Designing a minibinder for a bacterial HIT domain

This site asks a binder to cover a chemically mixed surface, much of it made of loops, where hydrophobic side chains lie close to acidic and basic ones. The target is a HIT domain-containing protein from the bacterial candidate phyla, and the binder is a 78-residue design with three helices. All structures and outcomes here are computed predictions rather than measurements, and real binding may differ.

Target sequence: MGCLFCKIVEKRLPAEIVFEDEFFLVFKDIHPRAPIHYLIIPKDHIESIASDNSEEIVKDLIKVAKKIVVGQGIDGYKLVFNVGEKQNVPHMHMHFLAGGSSE

Starting design: NPPSRRLVEGWAERFEELIDEEGLSEEEAQREVEEGVEEVARTQMKGYASDEEIERYIREFLRQLRELIREIKRRRRQ

Structure prediction before any mutation:
């Protein structure tokens, strides 16, 4: 029972990829909760932001979000991490939510 | 929410890759992608959608995917 997000990184499972570089992948959430709903993930398997020394990775995830904002001309957004019992896939992912009045 | 058509098409492409690049039979490749769709949906949507909503999503996803797979199989027999 391997990690689903690692399989997406390895291109063994399909995803709607929005952005990719050497260390990070961004793809659309299959159950969007906003008009724009992406998952921003490190390619390396790191379980959560609760892991030791995760702060440097979080800094870089935020940099990726800013590239998306500039590239797509987004005016407002939310960045969300679900931690502990709220996390459904044990691979660090930052939700990027944008569009709509509720944002 | 209906499945993304582009995502369904990605799984149909994965079906072809399993045959052409990994050497699976059509039957094996189809089983692999259908099981993958179910695993991904149940894992990602659990806790955020009801069991009924998840099953409806999977049913519609597989309906669309099977349509594409049938077309692919037809083209490959020519």
């Amino acid at each position: 029972m391997g990690c689903l997000f690692c399989k997406i990184v390895e291109k063994r499972l399909p995803a709607e990829i929005v952005f990719e570089d050497e260390f990070f992948l961004v793809f659309k959430d299959i159950h969007p909760r906003a008009p724009i709903h992406y998952l921003i993930i490190p390619k390396d398997h790191i379980e959560s932001i609760a892991s030791d020394n995760s702060e440097e990775i979080v800094k870089d995830l935020i940099k990726v979000a800013k590239k998306i904002v500039v590239g797509q001309g987004i005016d407002g957004y939310k960045l969300v991490f679900n931690v502990g019992e709220k996390q459904n896939v044990p691979h660090m992912h930052m939700h990027f939510l944008a569009g709509g009045s509720s944002e | 929410n209906p499945p993304s058509r582009r995502l369904v098409e990605g799984w149909a492409e994965r079906f072809e890759e399993l045959i052409d690049e990994e050497g699976l039979s059509e039957e094996e490749a189809q089983r692999e992608v259908e099981e993958g769709v179910e695993e991904v949906a149940r894992t990602q949507m659990k806790g955020y959608a009801s069991d009924e909503e998840i099953e409806r999503y999977i049913r519609e996803f597989l309906r669309q995917l099977r349509e594409l797979i049938r077309e692919i199989k037809r083209r490959r027999r020519q």

At the start, binder S4 hydrogen bonds to target E16, and R6, L7, W11 and R14 of the first helix lie along the target loop from R12 to E16. The binder's second helix sets V40, T43, Q44 and M45 against target L4, F5, I30 and H31. Binder Y48, in a loop, reaches target R33, N82, K86 and N88, and Y57 of the third helix rests on target I30. Each mutant is made from the running best and compared with it, and positions always refer to the binder.

After G to F at position 10, W to I at position 11 and Y to S at position 57, the binder is predicted to bind far more loosely. The mutant cannot be placed reliably on the target, so its contacts are unknown. Removing the rings that covered target L13, P14 and I30 is a plausible cause, but no single substitution can be blamed.

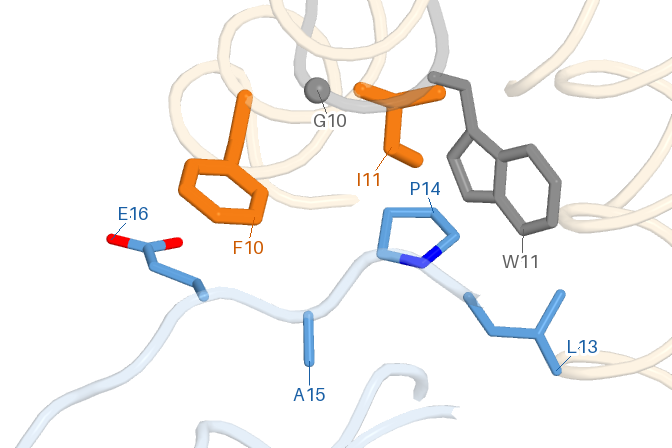
G to F at position 10 and W to I at position 11, with old side chains gray, new ones orange and target L13, P14, A15 and E16 blue. Dashes in these pictures mark polar contacts in a single prediction; the text counts only contacts that most of the models share.

With S to D at position 4, predicted affinity comes out far behind the running best. Serine hydrogen bonds to target E16, whereas aspartate puts a second negative charge beside it, and binder L7 also loses touch with that glutamate. Repulsion between the carboxylates is the likely reason.

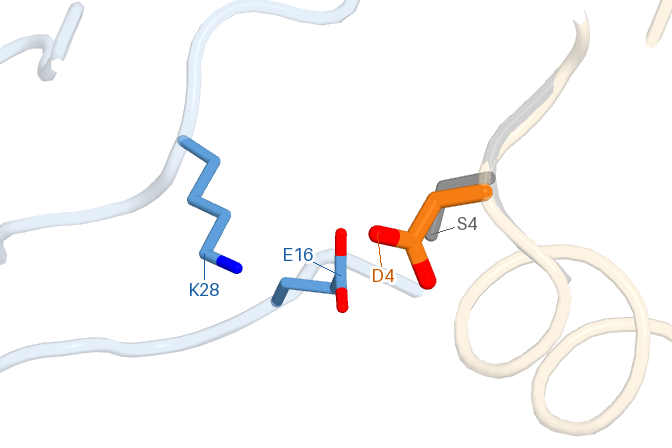
S to D at position 4, near target E16 and K28.

The substitution W to Y at position 11 is predicted to boost affinity. The smaller ring keeps target P14 but gives up L13. Elsewhere, binder E39 gains a salt bridge to target K7, while binder Y48 lets go of target K86 and N88, so the benefit may come from a resettling of the interface. This mutant becomes the running best.

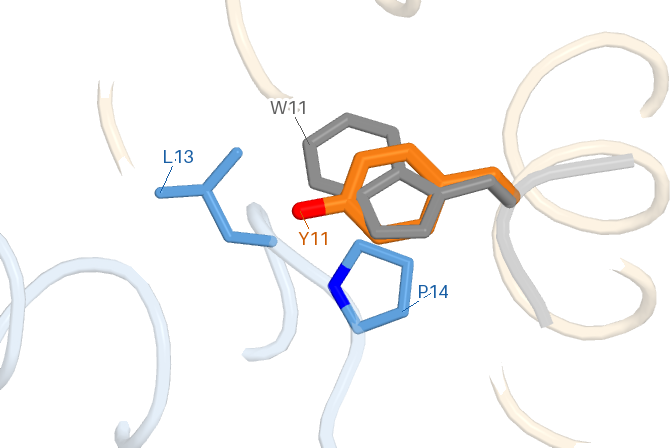
W to Y at position 11, beside target L13 and P14.

For Y to G at position 57, the computed verdict is a loss. Tyrosine leans on target I30, and glycine makes no lasting contact. The cost probably reflects lost hydrophobic cover, and glycine may also loosen the third helix.

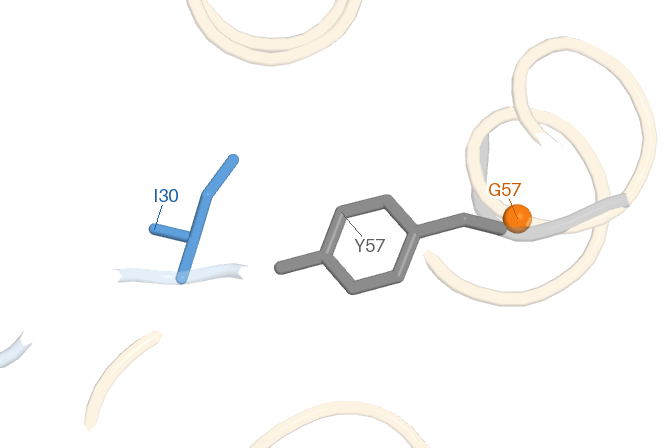
Y to G at position 57, beside target I30.

After L to M at position 7, E to M at position 22 and Y to N at position 48, the binder is expected to bind more loosely. Position 7 keeps its partners, and position 22 stays off the interface. Asparagine at 48 trades a hydrogen bond to target N82 for one to R33, and binder T43 loses a backbone hydrogen bond to target N88. The shorter reach of asparagine may matter, though it is not tested alone.

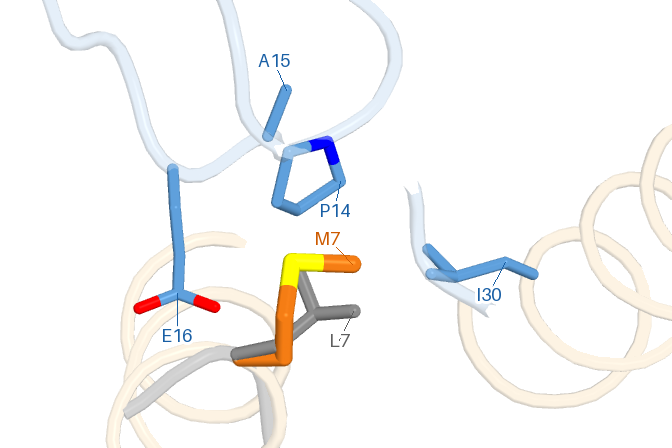
L to M at position 7, with target P14, A15, E16 and I30.

With L to I at position 7, E to K at position 39 and Y to W at position 48, modelled affinity comes out far behind. Isoleucine touches the same residues as leucine, but lysine turns the salt bridge with target K7 into a meeting of positive charges. Tryptophan reaches target H95 while giving up the hydrogen bond to N82. The charge reversal is a natural suspect, but the other substitutions may contribute.

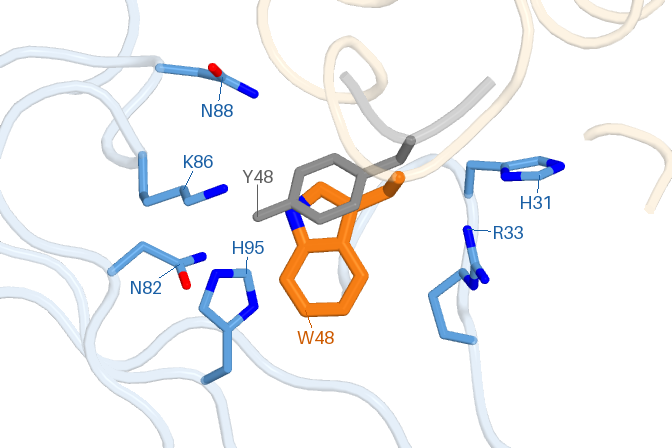
Y to W at position 48, with target R33, N82, N88 and H95.

The substitution V to F at position 40 is predicted to compromise affinity severely. Both side chains touch target L4 and I30. Binder T43 loses its backbone hydrogen bond to target N88, which binder Y48 now touches. These shifts explain little of so large a loss, though the ring may be too bulky for the second helix to seat well.

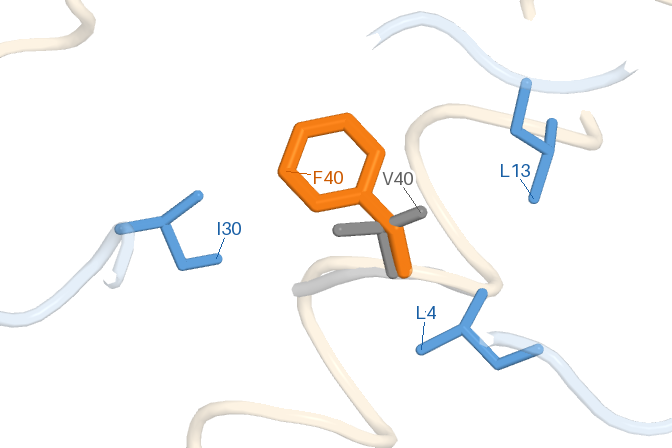
V to F at position 40, among target L4, L13 and I30.

For S to R at position 4, the predicted verdict is neutral, and serine stays. Arginine replaces the hydrogen bond to target E16 with a salt bridge, but also approaches the positive target K28. The attraction and repulsion may roughly cancel.

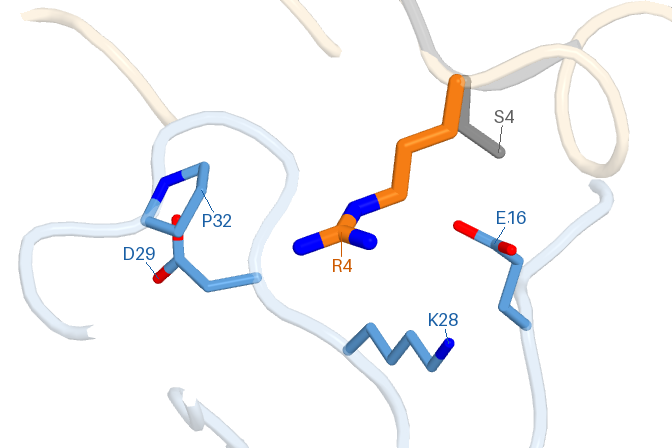
S to R at position 4, with target E16, K28, D29 and P32.

After G to L at position 10, E to Q at position 17 and Q to M at position 44, the binder is predicted to bind tighter. Where glycine only grazed target P14, leucine lies against target E16, while position 17 remains off the interface. Methionine keeps glutamine's contacts with target L4, F5 and I30 and its backbone hydrogen bond to N88, and adds target D29. A flexible nonpolar chain plausibly suits this largely hydrophobic patch, although the credit cannot be divided. All three substitutions pass into the running best.

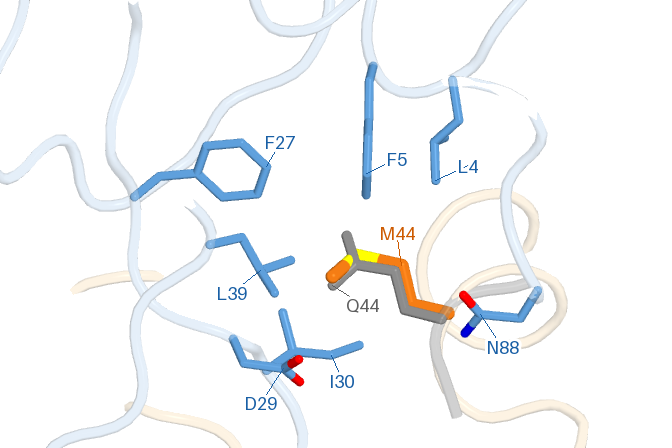
Q to M at position 44, with target L4, F5, D29, I30 and N88.

With M to W at position 45, computed affinity comes out behind the running best. Both residues touch target I30 and H31, so the contacts do not explain the loss. A rigid indole may fit less well than methionine.

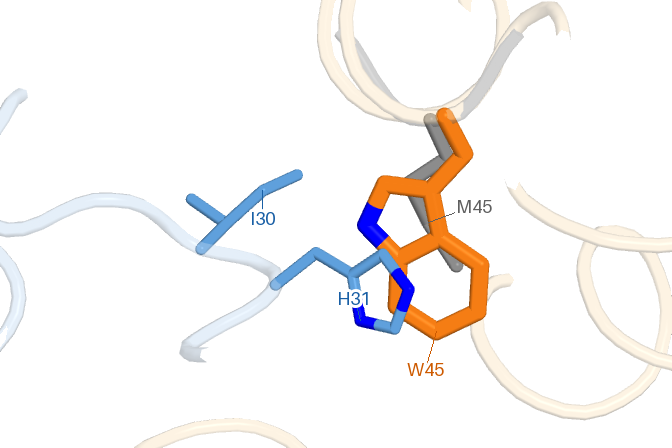
M to W at position 45, beside target I30 and H31.

The substitution Y to F at position 11 is expected to leave affinity about the same. Either ring rests on target P14, which suggests that the hydroxyl adds little. Tyrosine is kept.

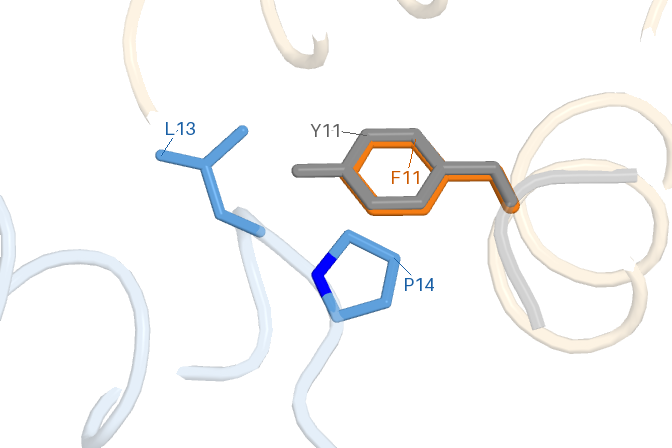
Y to F at position 11, beside target L13 and P14.

For V to Y at position 40, T to M at position 43 and Y to F at position 57, the modelled verdict is a loss. Tyrosine exchanges target L13 for I8, methionine adds target V89 and a backbone hydrogen bond to N88, and phenylalanine adds target H31. However, binder M44 loses target D29 and binder M45 loses target I30. A ring at position 40 may disturb its neighbours, in keeping with the earlier phenylalanine result there.

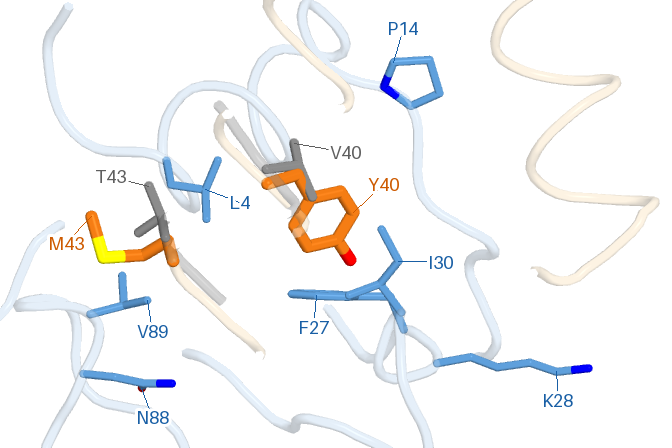
V to Y at position 40 and T to M at position 43, with target L4, I30, N88 and V89.

After L to K at position 7, L to Y at position 10 and E to L at position 53, the binder is expected to bind far more loosely. Lysine leaves target P14 and A15, forming a salt bridge with E16 and a hydrogen bond to the D29 backbone. Tyrosine bonds to the target A15 backbone, and position 53 stays clear of the target. Meanwhile, binder S4 and R14 lose their hydrogen bonds to target E16 and R12, so the new polar contacts seem to come at the price of displacing the first helix.

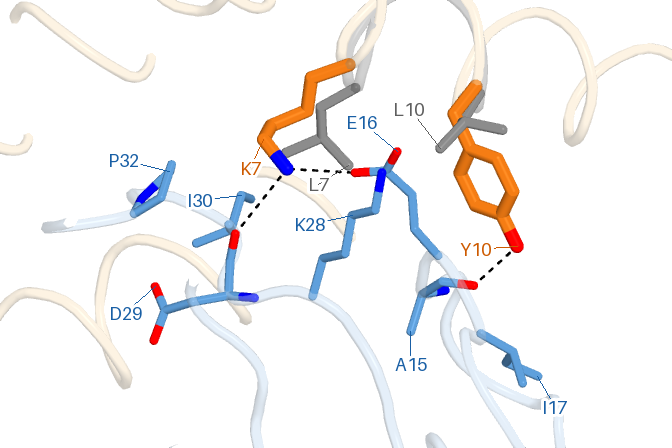
L to K at position 7 and L to Y at position 10, with the old binder laid onto the new pose near target A15, E16, D29 and I30.

With L to P at position 10, Y to F at position 11 and M to I at position 45, predicted affinity comes out far behind. Proline touches target A15 and E16, but binder S4 and R6 lose their hold on that glutamate. Phenylalanine gains target I30, while isoleucine loses it. Since phenylalanine alone is neutral, suspicion falls on proline, which distorts helices, and on the shorter reach of isoleucine.

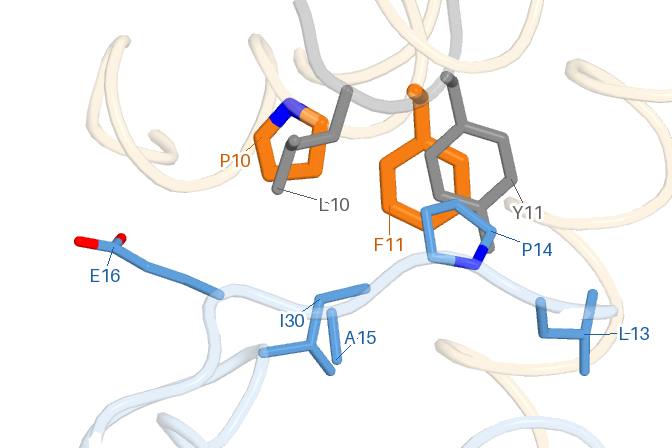
L to P at position 10 and Y to F at position 11, with target P14, A15, E16 and I30.

The substitution K to T at position 46 is predicted to spare affinity without improving it. Either loop residue only brushes target N88, which probably explains the indifference. Lysine stays.

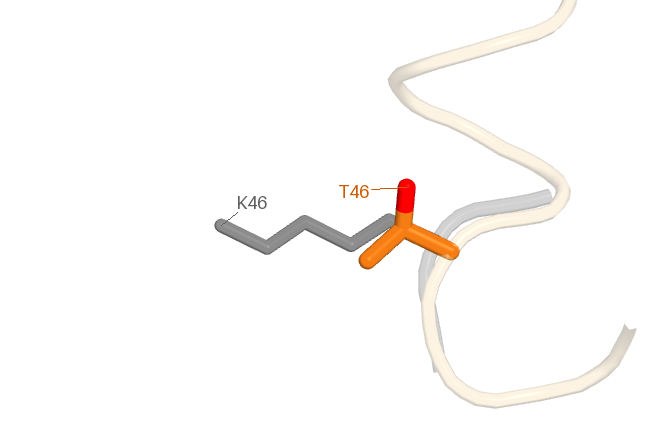
K to T at position 46, with no target residue close enough to draw.

For L to N at position 10, M to W at position 44 and M to H at position 45, the computed verdict is a loss. Tryptophan reaches further, adding target I8, F27 and L39 and a hydrogen bond to D29, and histidine keeps target I30 and H31. Asparagine trades contact with target E16 for a hydrogen bond to the A15 backbone, and binder R14 loses its bond to the target R12 backbone. The cause is unclear, but a wider footprint is evidently no guarantee of a gain.

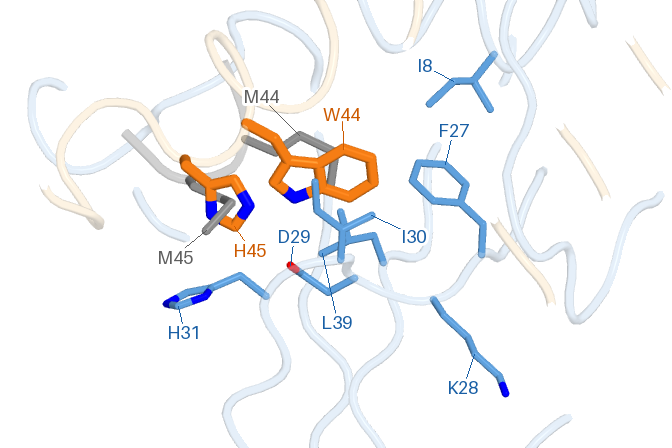
M to W at position 44 and M to H at position 45, with target I8, F27, D29, I30, H31 and L39.

After L to V at position 10, R to S at position 14 and V to P at position 40, the binder is predicted to bind more loosely. Valine at 10 touches target P14 instead of E16, serine gives up arginine's hold on target R12, and proline keeps target L4 but loses L13 and I30. Binder Y48 also loses its hydrogen bond to target N82. Thinner contact along both helices is a likely explanation.

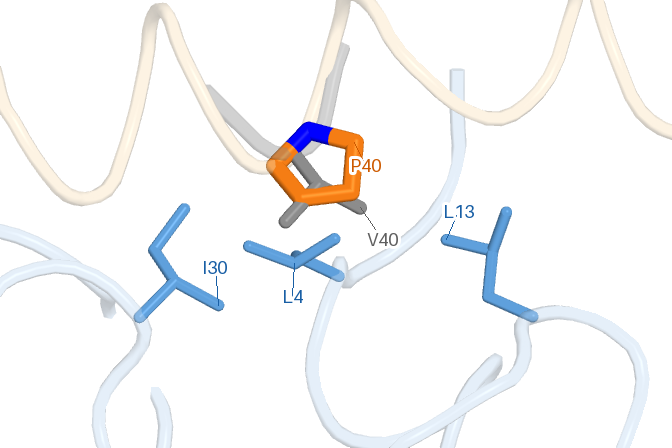
V to P at position 40, among target L4, L13 and I30.

With G to M at position 36, V to Y at position 40 and M to E at position 45, modelled affinity comes out behind. Position 36 still only skims the target, and tyrosine adds target I8 while binder M44 again loses target D29. Glutamate gains a salt bridge to target R33 and a hydrogen bond to H31, but leaves target I30 and sits near the negative D29. Either that charge or the bulk at position 40 could be responsible.

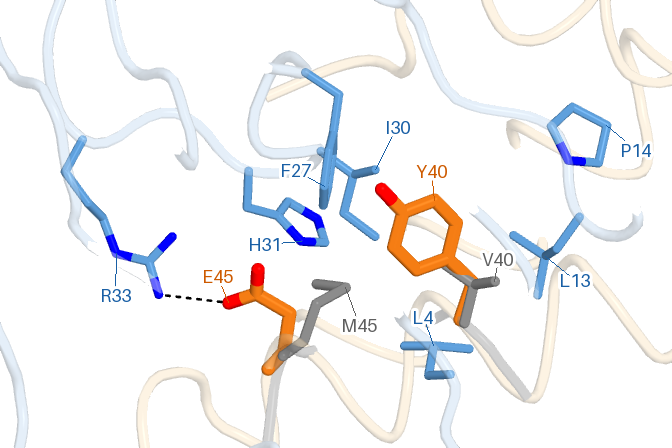
V to Y at position 40 and M to E at position 45, with target L4, L13, I30, H31 and R33.

The best design overall carries G to L at position 10, W to Y at position 11, E to Q at position 17 and Q to M at position 44. It is predicted to bind far better than the start, and its interface is modelled with confidence.

Final design: NPPSRRLVELYAERFEQLIDEEGLSEEEAQREVEEGVEEVARTMMKGYASDEEIERYIREFLRQLRELIREIKRRRRQ

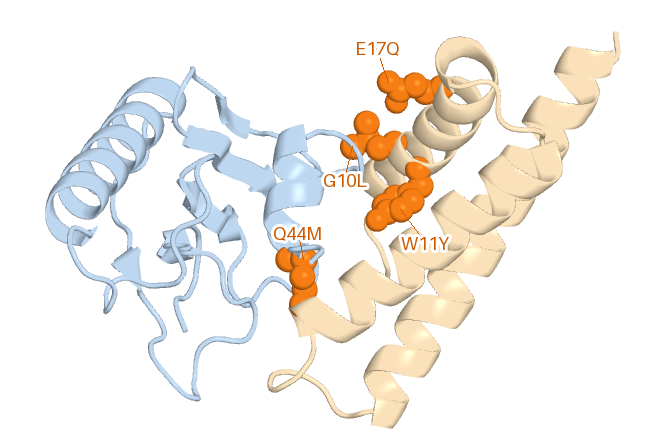
The final complex, with the target pale blue, the binder pale orange and side chains that differ from the start as orange spheres.

The predictions favor moderately sized nonpolar side chains over target L4, F5 and I30: valine at position 40 and methionines at 44 and 45, backed by tyrosine at 57. Along the target loop from R12 to E16, they favor tyrosine or phenylalanine at position 11, alongside leucines at 7 and 10. The support for positions 7, 10 and 44 comes only from combined substitutions.

Around this core, the favored design keeps polar partners: serine (or arginine) at position 4 for target E16, arginine at 14 for the target R12 backbone, glutamate at 39 for target K7 and tyrosine at 48 for target N82. The predictions argue most directly against aspartate at position 4, an aromatic ring at 40, tryptophan at 45 and removing the side chain at 57. Less directly, they discourage prolines in the contacting helices and like charges beside target K7 or D29.